# Reshaping a nanobody around a glycine at the end of a helix

A glycine sits just past the end of a helix in the GxxExxY protein of an unclassified Prasinovirus. With no side chain, it leaves the backbone around it exposed, and the starting nanobody was modelled against this spot. All structures and binding outcomes here came from computation, not experiment.

Target sequence: MADLVRDVTQAVWTALGPGYSESVYHNAMEVALRKRGVPYETERIIPVTYDGHNVGNVRADIIIDNKIVIEIKSVSRMTEQFRIQIQKYMELTGCKEGYLVNFPTTDSVVHVEYIN

Starting nanobody: QVQLVESGGGLVQAGDSLRLSCAASGLPASDYVMGWFRQAPGREREFVASIYWGDSEPYGTDSVKGRFAISRDNAKNTMYLQMNSLKPEDTAVYYCAALDASRRGGRYQYWGQGTQVTVSS

Modelled complex:
């Protein structure tokens, strides 16, 4: 799985390079997954409840096999807040693995970080 | 109308080989993926292997890696799954499926009716 996520991320980066919005990279990763035949779910809406009441929703970028969450960023600097976010999504979905993916804002190296 | 028809299932012994076929008709002319899924009793349907109907390497899960090989015959519009070194845990209904890769979303849109594979110990 880590090899798949790295390969897909690198293929998108090699083709597109910097300068696009996060949504462009997200959509390109979906194309790359589809052309590899990988079943996935995108933008799952996950309700957040407090004391039995819906208090908001969050949206996971990509989920594979109900086991893996992929969160896609396009930022110059990764932060601890992104790790907290994906860990929360894993908790809410029951996914036991996470991949935090960053497409840099300059011509640099893509980042793929495993979260468990 | 898109139709996918599986064949080649049956009862075999552990260690045997079996080749499944999926004949496709009515699919879009290009940019689709064909895949094999399987479902054992009481379990969720799981992805086995897939092949892009362009020019790319097949993709498969770790559980069958090295034992199963997916291939295609473009002239017959047919996909195959060669299953070697079969184990009892490979027992399942095997489904052929197709994905229009030009459409957003990662769910396979077309499904066959399935073919039973039973591997006895």
């Amino acid at each position: 799985m880590a090899d798949l996520v790295r390969d897909v991320t690198q293929a998108v980066w090699t083709a597109l390079g910097p300068g696009y919005s996060e949504s462009v990279y997200h959509n390109a990763m979906e194309v790359a997954l589809r052309k590899r035949g990988v079943p996935y779910e995108t933008e799952r809406i996950i309700p957040v409840t407090y004391d039995g009441h819906n208090v908001g929703n969050v949206r996971a970028d990509i989920i594979i096999d109900n086991k893996i969450v992929i969160e896609i960023k396009s930022v110059s600097r990764m932060t601890e807040q992104f790790r907290i976010q994906i860990q929360k999504y894993m908790e809410l979905t029951g996914c036991k693995e996470g991949y935090l993916v960053n497409f840099p804002t300059t011509d640099s190296v893509v980042h793929v970080e495993y979260i468990n | 109308q898109v139709q996918l028809v599986e064949s080649g299932g049956g009862l075999v012994q552990a260690g045997d080989s079996l080749r499944l076929s999926c004949a496709a008709s009515g699919l879009p002319a290009s940019d689709y993926v064909m895949g094999w899924f399987r479902q054992a009793p009481g379990r969720e349907r799981e992805f086995v292997a897939s092949i892009y109907w362009g020019d790319s390497e097949p993709y498969g899960t770790d559980s069958v890696k090295g034992r199963f090989a997916i291939s295609r015959d473009n002239a017959k519009n047919t996909m195959y799954l060669q299953m070697n070194s079969l184990k009892p845990e490979d027992t399942a209904v095997y489904y052929c499926a197709a994905l229009d890769a030009s459409r957003r979303g990662g769910r396979y849109q077309y499904w066959g009716q399935g073919t039973q594979v039973t591997v006895s110990s």

Numbering is sequential along each chain, with no antibody scheme applied. The target's helix ended in Arg34, Lys35 and Arg36, followed by a loop of Gly37, Val38, Pro39 and Tyr40. The nanobody's Val33, Phe47, Ser50 and Tyr108 surrounded Gly37, while its CDR3 loop hydrogen-bonded to Arg34 and Tyr40. Each trial applied one or two swaps to the parent, the best design up to that point.

## Trial 1: arginine 107 to lysine

Swapping arginine 107 for lysine left predicted binding about the same. Both side chains only grazed the target's Tyr40, so this CDR3 swap kept the positive charge and disturbed little. The parent stayed.

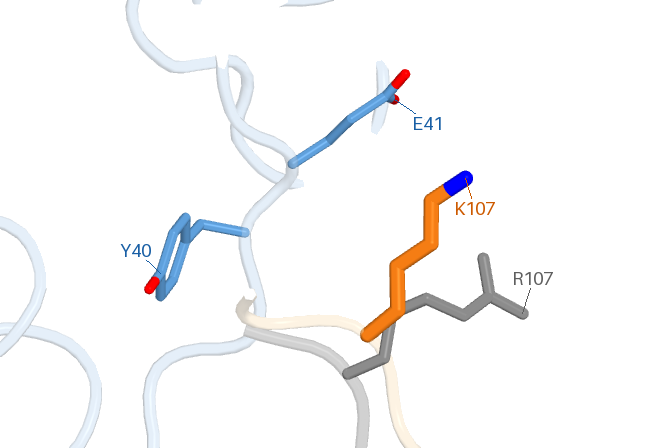
Arginine 107 to lysine beside target Tyr40 and Glu41, with the old side chain gray, the new one orange and target residues blue. Throughout, dashed lines are the polar contacts of just the one model drawn; the text goes by what most predictions agree on, which may be fewer bonds.

## Trial 2: tyrosine 52 to aspartate

With tyrosine 52 changed to aspartate, predicted binding was far weaker. The CDR2 ring had rested against the target's Lys35, and the variant had no reliable pose. Aspartate might seem a natural partner for lysine, but a broad surface against the lysine's hydrocarbon stem probably mattered more than charge. The swap was dropped.

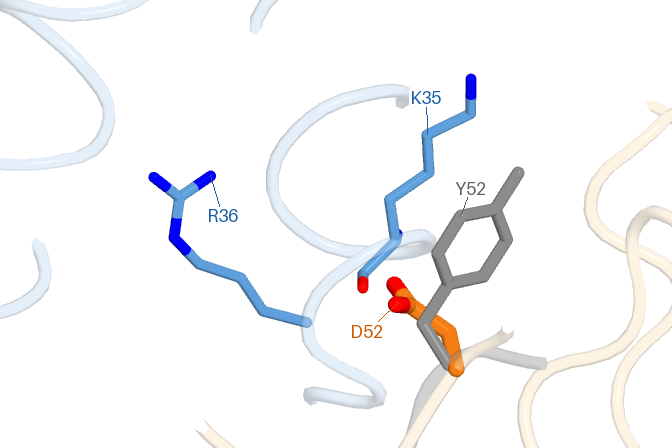
Tyrosine 52 to aspartate near target Lys35 and Arg36, with the variant laid onto the parent's pose.

## Trial 3: glycine 106 to tyrosine

Glycine 106 to tyrosine scored far below the parent and was discarded. This CDR3 glycine had formed a backbone-to-backbone hydrogen bond with the target's Tyr40, whereas the variant could not be placed confidently. Such a close approach may leave no room for a side chain.

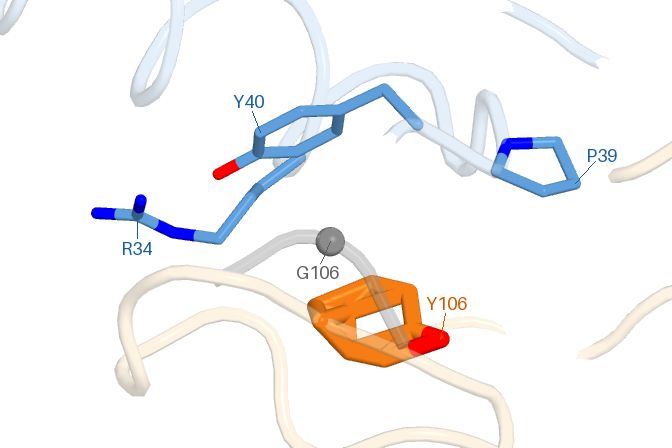
Glycine 106 to tyrosine near target Arg34, Pro39 and Tyr40.

## Trial 4: aspartate 31 to proline, arginine 104 to isoleucine

Aspartate 31 to proline, together with arginine 104 to isoleucine, was disfavored by the calculation. Asp31 in CDR1 had only brushed the target's Lys35, but Arg104 in CDR3 had formed a salt bridge with its Glu30, which isoleucine cannot do. The variant's pose was uncertain, and either swap could have been responsible. Neither was kept.

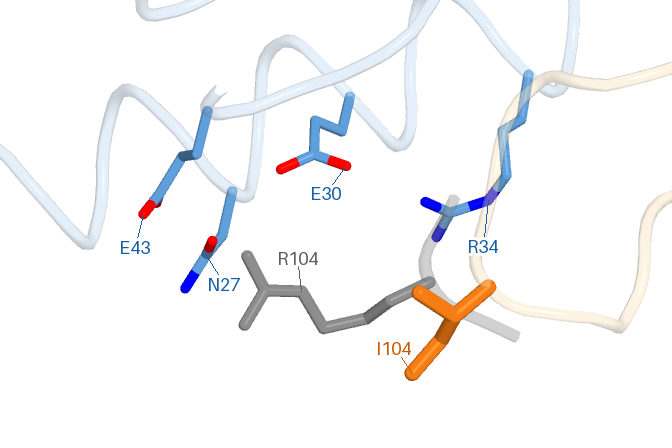
Arginine 104 to isoleucine near target Asn27, Glu30, Arg34 and Glu43.

## Trial 5: glycine 106 to valine

Changing glycine 106 to valine gave what was expected to be a far weaker binder. No dependable pose replaced the backbone pairing with the target's Tyr40. Valine is smaller than tyrosine but branches next to the backbone, so it too may have crowded or bent the loop. Glycine stayed.

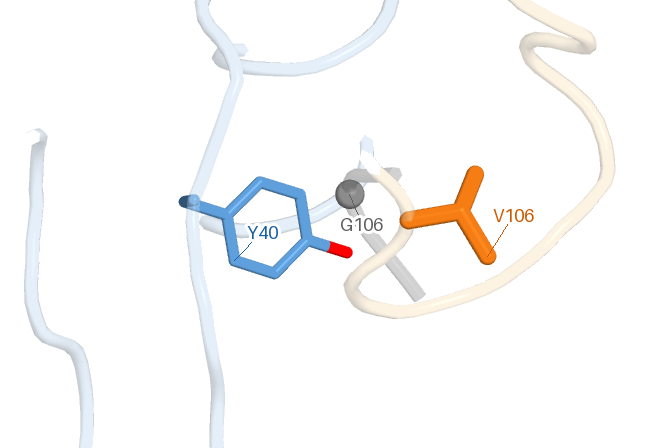
Glycine 106 to valine beside target Tyr40.

## Trial 6: aspartate 31 to isoleucine, tyrosine 59 to leucine

The pairing of aspartate 31 to isoleucine with tyrosine 59 to leucine was far inferior by the score. It removed a charge near the target's Lys35 and a CDR2 ring that had lain against its Leu4 and Val38. The model found no convincing arrangement, and both swaps were set aside.

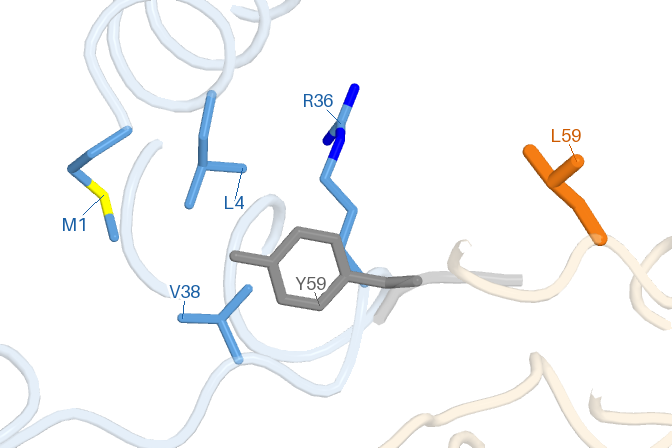
Tyrosine 59 to leucine near target Met1, Leu4, Arg36 and Val38, with the variant laid onto the parent's pose.

## Trial 7: tyrosine 59 to leucine

Tyrosine 59 to leucine alone scored level with the parent, which was retained. Leucine gave up the target's Leu4 and Val38 and just reached Arg36. The nanobody's Tyr52 also lost its packing on Lys35, and Gly105 its hydrogen bond to Tyr40. The contacts did not explain why these losses cost so little. The previous trial's drop therefore seemed to involve the swap at 31, alone or in combination.

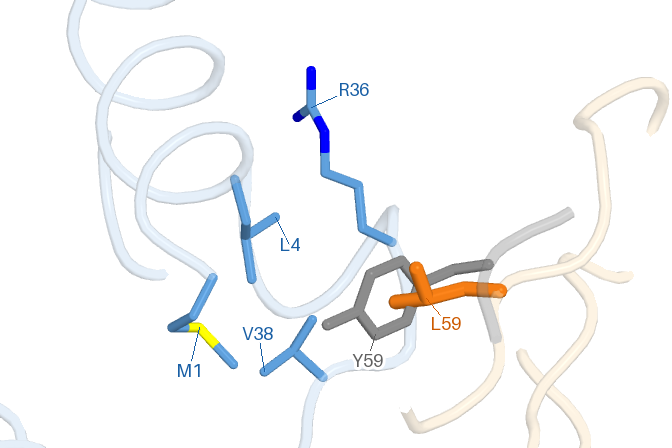
Tyrosine 59 to leucine near target Met1, Leu4, Arg36 and Val38.

## Trial 8: serine 50 to arginine, alanine 101 to serine

Predicted binding was much weaker after serine 50 to arginine and alanine 101 to serine. Ser50 in CDR2 had touched the target's Gly37 and hydrogen-bonded to the Arg36 backbone, while the backbone of Ala101 in CDR3 had bonded to Arg34. No trustworthy pose emerged. A long, positive side chain plausibly fitted poorly against this basic helix end, though the swaps were not separated. Both were dropped.

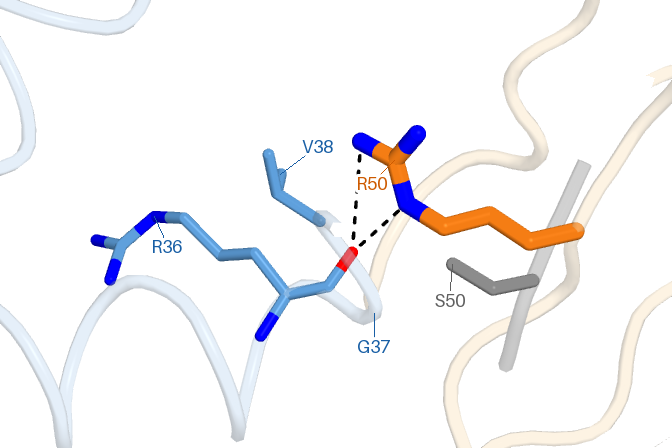
Serine 50 to arginine near target Arg36, Gly37 and Val38.

## Trial 9: arginine 103 to proline

The calculation strongly disfavored arginine 103 to proline. This CDR3 residue had used its backbone to hydrogen-bond with the target's Arg34, and the variant had no settled pose. Proline restricts backbone angles and lacks an amide hydrogen, either of which could have upset the loop. Arginine stayed.

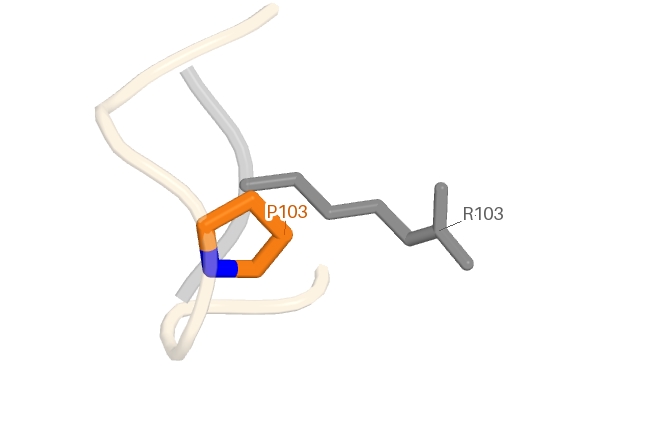
Arginine 103 to proline, with the variant laid onto the parent's pose and no target residue close enough to draw.

## Trial 10: leucine 99 to glutamate, arginine 107 to tryptophan

Leucine 99 to glutamate plus arginine 107 to tryptophan scored far below the parent, and neither was kept. Leu99 in CDR3 had leaned on the target's Arg34, while Arg107 had hardly met Tyr40. With the new pose uncertain, the cause could have been lost hydrophobic packing, the bulky tryptophan or both.

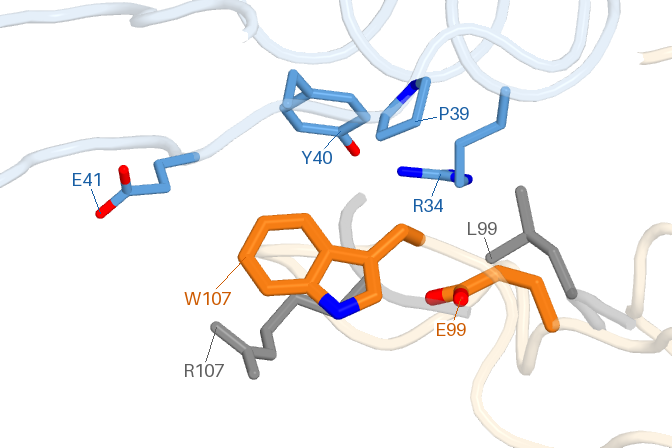
Leucine 99 to glutamate and arginine 107 to tryptophan near target Arg34, Pro39, Tyr40 and Glu41.

## Trial 11: leucine 99 to aspartate, arginine 103 to glutamine

A variant with leucine 99 to aspartate and arginine 103 to glutamine was expected to bind far more weakly. Both original residues had contacted the target's Arg34, and the variant could not be positioned reliably. An acid at 99 had now twice accompanied a large drop, suggesting that Arg34 was better met there by a nonpolar surface, although a second swap was present each time. The parent stayed.

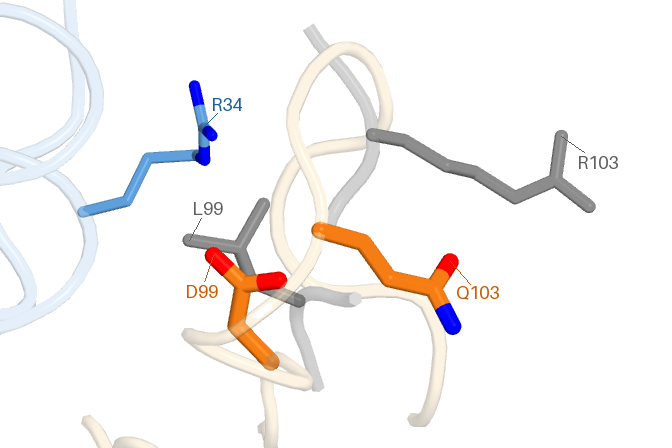
Leucine 99 to aspartate and arginine 103 to glutamine near target Arg34.

## Trial 12: valine 33 to isoleucine

Valine 33 to isoleucine was inferior by the score and was not adopted. The CDR1 valine had sat against the target's Gly37, while isoleucine left the pose in doubt. Even one extra carbon may have been too much so near the target's backbone.

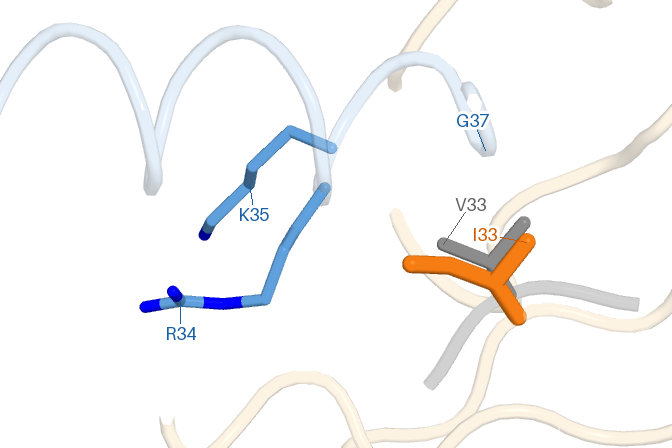
Valine 33 to isoleucine near target Arg34, Lys35 and Gly37.

## Trial 13: glutamate 57 to leucine, alanine 101 to valine

Glutamate 57 to leucine with alanine 101 to valine made predicted binding stronger. Val101 kept the backbone hydrogen bond to the target's Arg34 and added packing against Arg34 and Lys35. Position 57 in CDR2 had no lasting contact before or after. The added packing was the more visible explanation, but neither swap was tested alone. This variant became the parent.

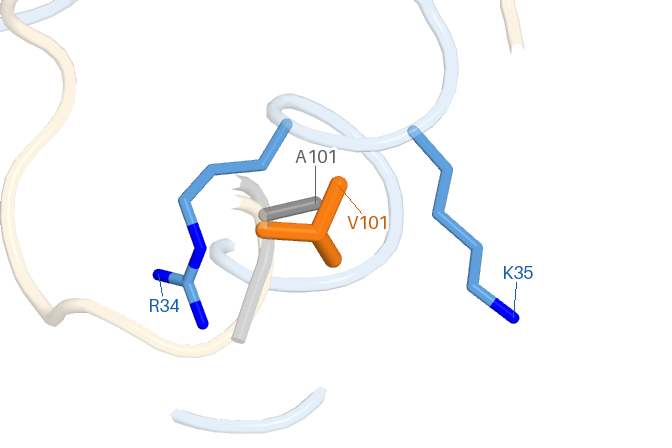
Alanine 101 to valine beside target Arg34 and Lys35.

## Trial 14: proline 58 to threonine

Proline 58 to threonine scored above the new parent and was carried forward. The CDR2 proline had made no consistent contact, whereas threonine hydrogen-bonded to the backbone of the target's Arg36. That bond, or a less constrained loop, may have outweighed the loss of a hydrogen bond between the nanobody's Arg104 and the target's Asn27.

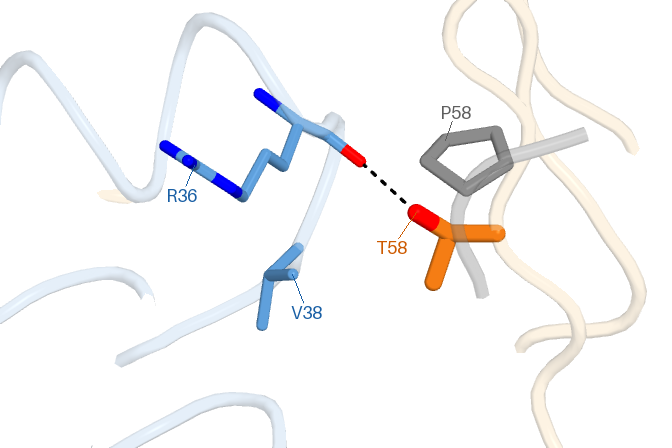
Proline 58 to threonine near target Arg36 and Val38, with the old nanobody laid onto the new pose.

## Trial 15: glycine 105 to serine, glycine 106 to serine

Turning both glycine 105 and glycine 106 to serine made predicted binding far weaker. Each had hydrogen-bonded through its backbone to the target's Tyr40, and the variant lacked a credible pose. The result fitted a need for glycine at 106 but said nothing separate about 105. Both glycines stayed.

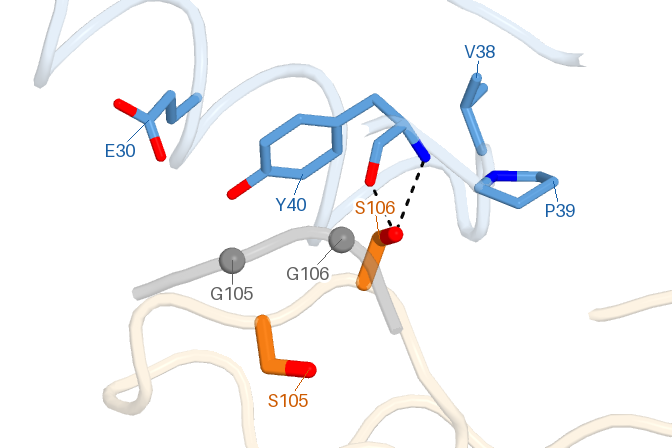
Glycines 105 and 106 to serine near target Glu30, Val38, Pro39 and Tyr40.

## Trial 16: valine 101 to isoleucine, arginine 107 to isoleucine

Valine 101 to isoleucine, combined with arginine 107 to isoleucine, was heavily disfavored by the calculation. Ile101 still hydrogen-bonded to the target's Arg34 and packed against Lys35, but lost the packing on Arg34. Ile107, like arginine, only skimmed Tyr40. These small changes did not account for so large a drop. The pair was discarded.

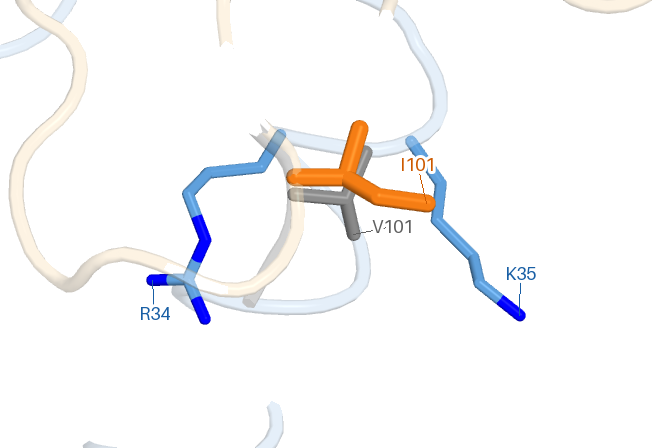
Valine 101 to isoleucine beside target Arg34 and Lys35.

## Trial 17: serine 56 to glycine, glycine 106 to alanine

Serine 56 to glycine with glycine 106 to alanine scored below the parent. Position 56 in CDR2 lost its faint contact with the target's Lys35 and Arg36, while neighboring Leu57 settled against Arg36. Ala106 packed against Pro39 and Tyr40, but the backbone hydrogen bond was gone. Even a methyl group apparently disrupted that pairing, though the swap at 56 may have shared the cost. Neither was kept.

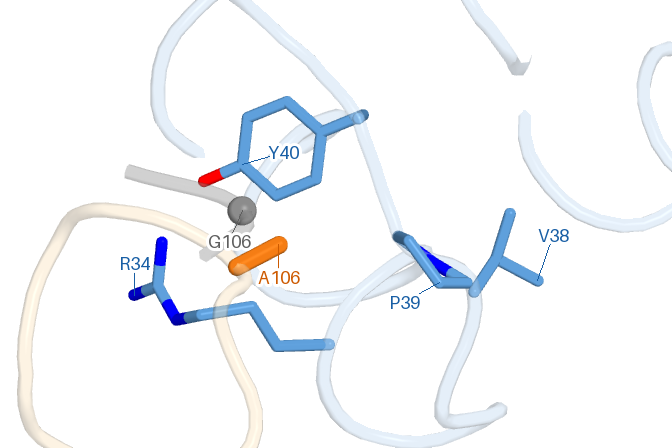
Glycine 106 to alanine near target Arg34, Val38, Pro39 and Tyr40.

## Trial 18: valine 33 to threonine

Valine 33 to threonine was superior by the score, and the variant became the parent. Valine had by then been packing against the target's Lys35 and Gly37. Threonine kept the Gly37 contact and hydrogen-bonded to the backbone of Arg34 and Lys35, while the nanobody's Leu57 and Tyr59 gained packing on Arg36. A helix end exposes carbonyl oxygens, and threonine probably suited them by offering a hydroxyl without isoleucine's extra bulk.

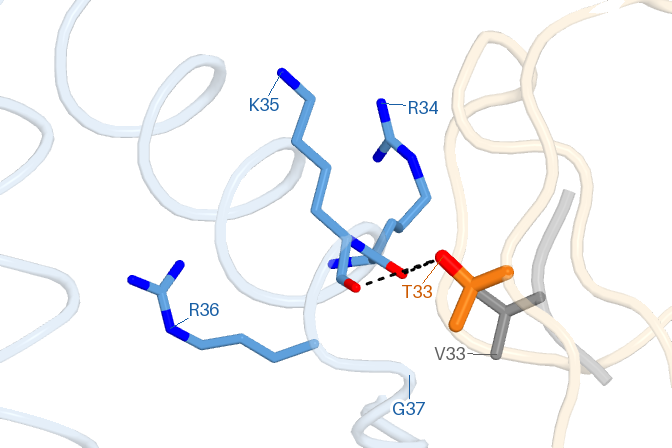
Valine 33 to threonine near target Arg34, Lys35, Arg36 and Gly37.

## Trial 19: serine 30 to asparagine

Serine 30 to asparagine made no appreciable difference to predicted binding. Neither residue held a contact with the target from this CDR1 position, so the parent stayed.

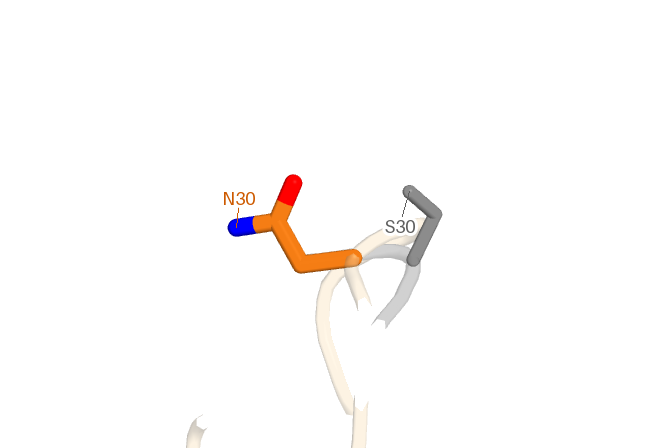
Serine 30 to asparagine, with no target residue close enough to draw.

## The resulting design

The best design was the one from trial 18, carrying valine 33 to threonine, glutamate 57 to leucine, proline 58 to threonine and alanine 101 to valine. It scored far above the starting nanobody, and its modelled interface was confident. The Thr58 hydrogen bond was no longer among its steady contacts.

Final nanobody: QVQLVESGGGLVQAGDSLRLSCAASGLPASDYTMGWFRQAPGREREFVASIYWGDSLTYGTDSVKGRFAISRDNAKNTMYLQMNSLKPEDTAVYYCAALDVSRRGGRYQYWGQGTQVTVSS

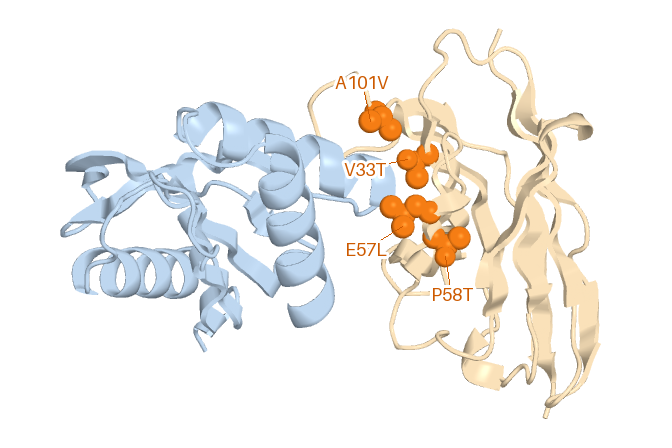
The whole final complex, with the target pale blue, the nanobody pale orange and side chains that differ from the start as orange spheres.

## What this target wants from a binder

The predictions favored close contact with the target's exposed backbone from Arg34 to Tyr40. On the nanobody, that meant a small hydrogen-bonding side chain at 33, threonine over proline at 58, and glycine at 106. Ser50 and the backbones of residues 101, 103 and 105 added hydrogen bonds. The framework's Phe37 and Phe47 covered the target's Pro39, and Tyr108 met its Gly37, though these three were never varied.

The target's basic Arg34, Lys35 and Arg36 were met by nonpolar or aromatic surfaces from the nanobody's Leu99, Val101, Tyr52 and Leu57. Charge pairing appeared instead at Arg104, opposite the target's Glu30 and Glu43. Asparagine at 30, leucine at 59 and lysine at 107 were tolerated.

The predictions argued against extra bulk at 33, a side chain at 106, proline at 103 and aspartate at 52. With less certainty, because the swaps came in pairs, they also argued against acids at 99, arginine at 50, isoleucine at 101 and replacing Asp31 or Arg104.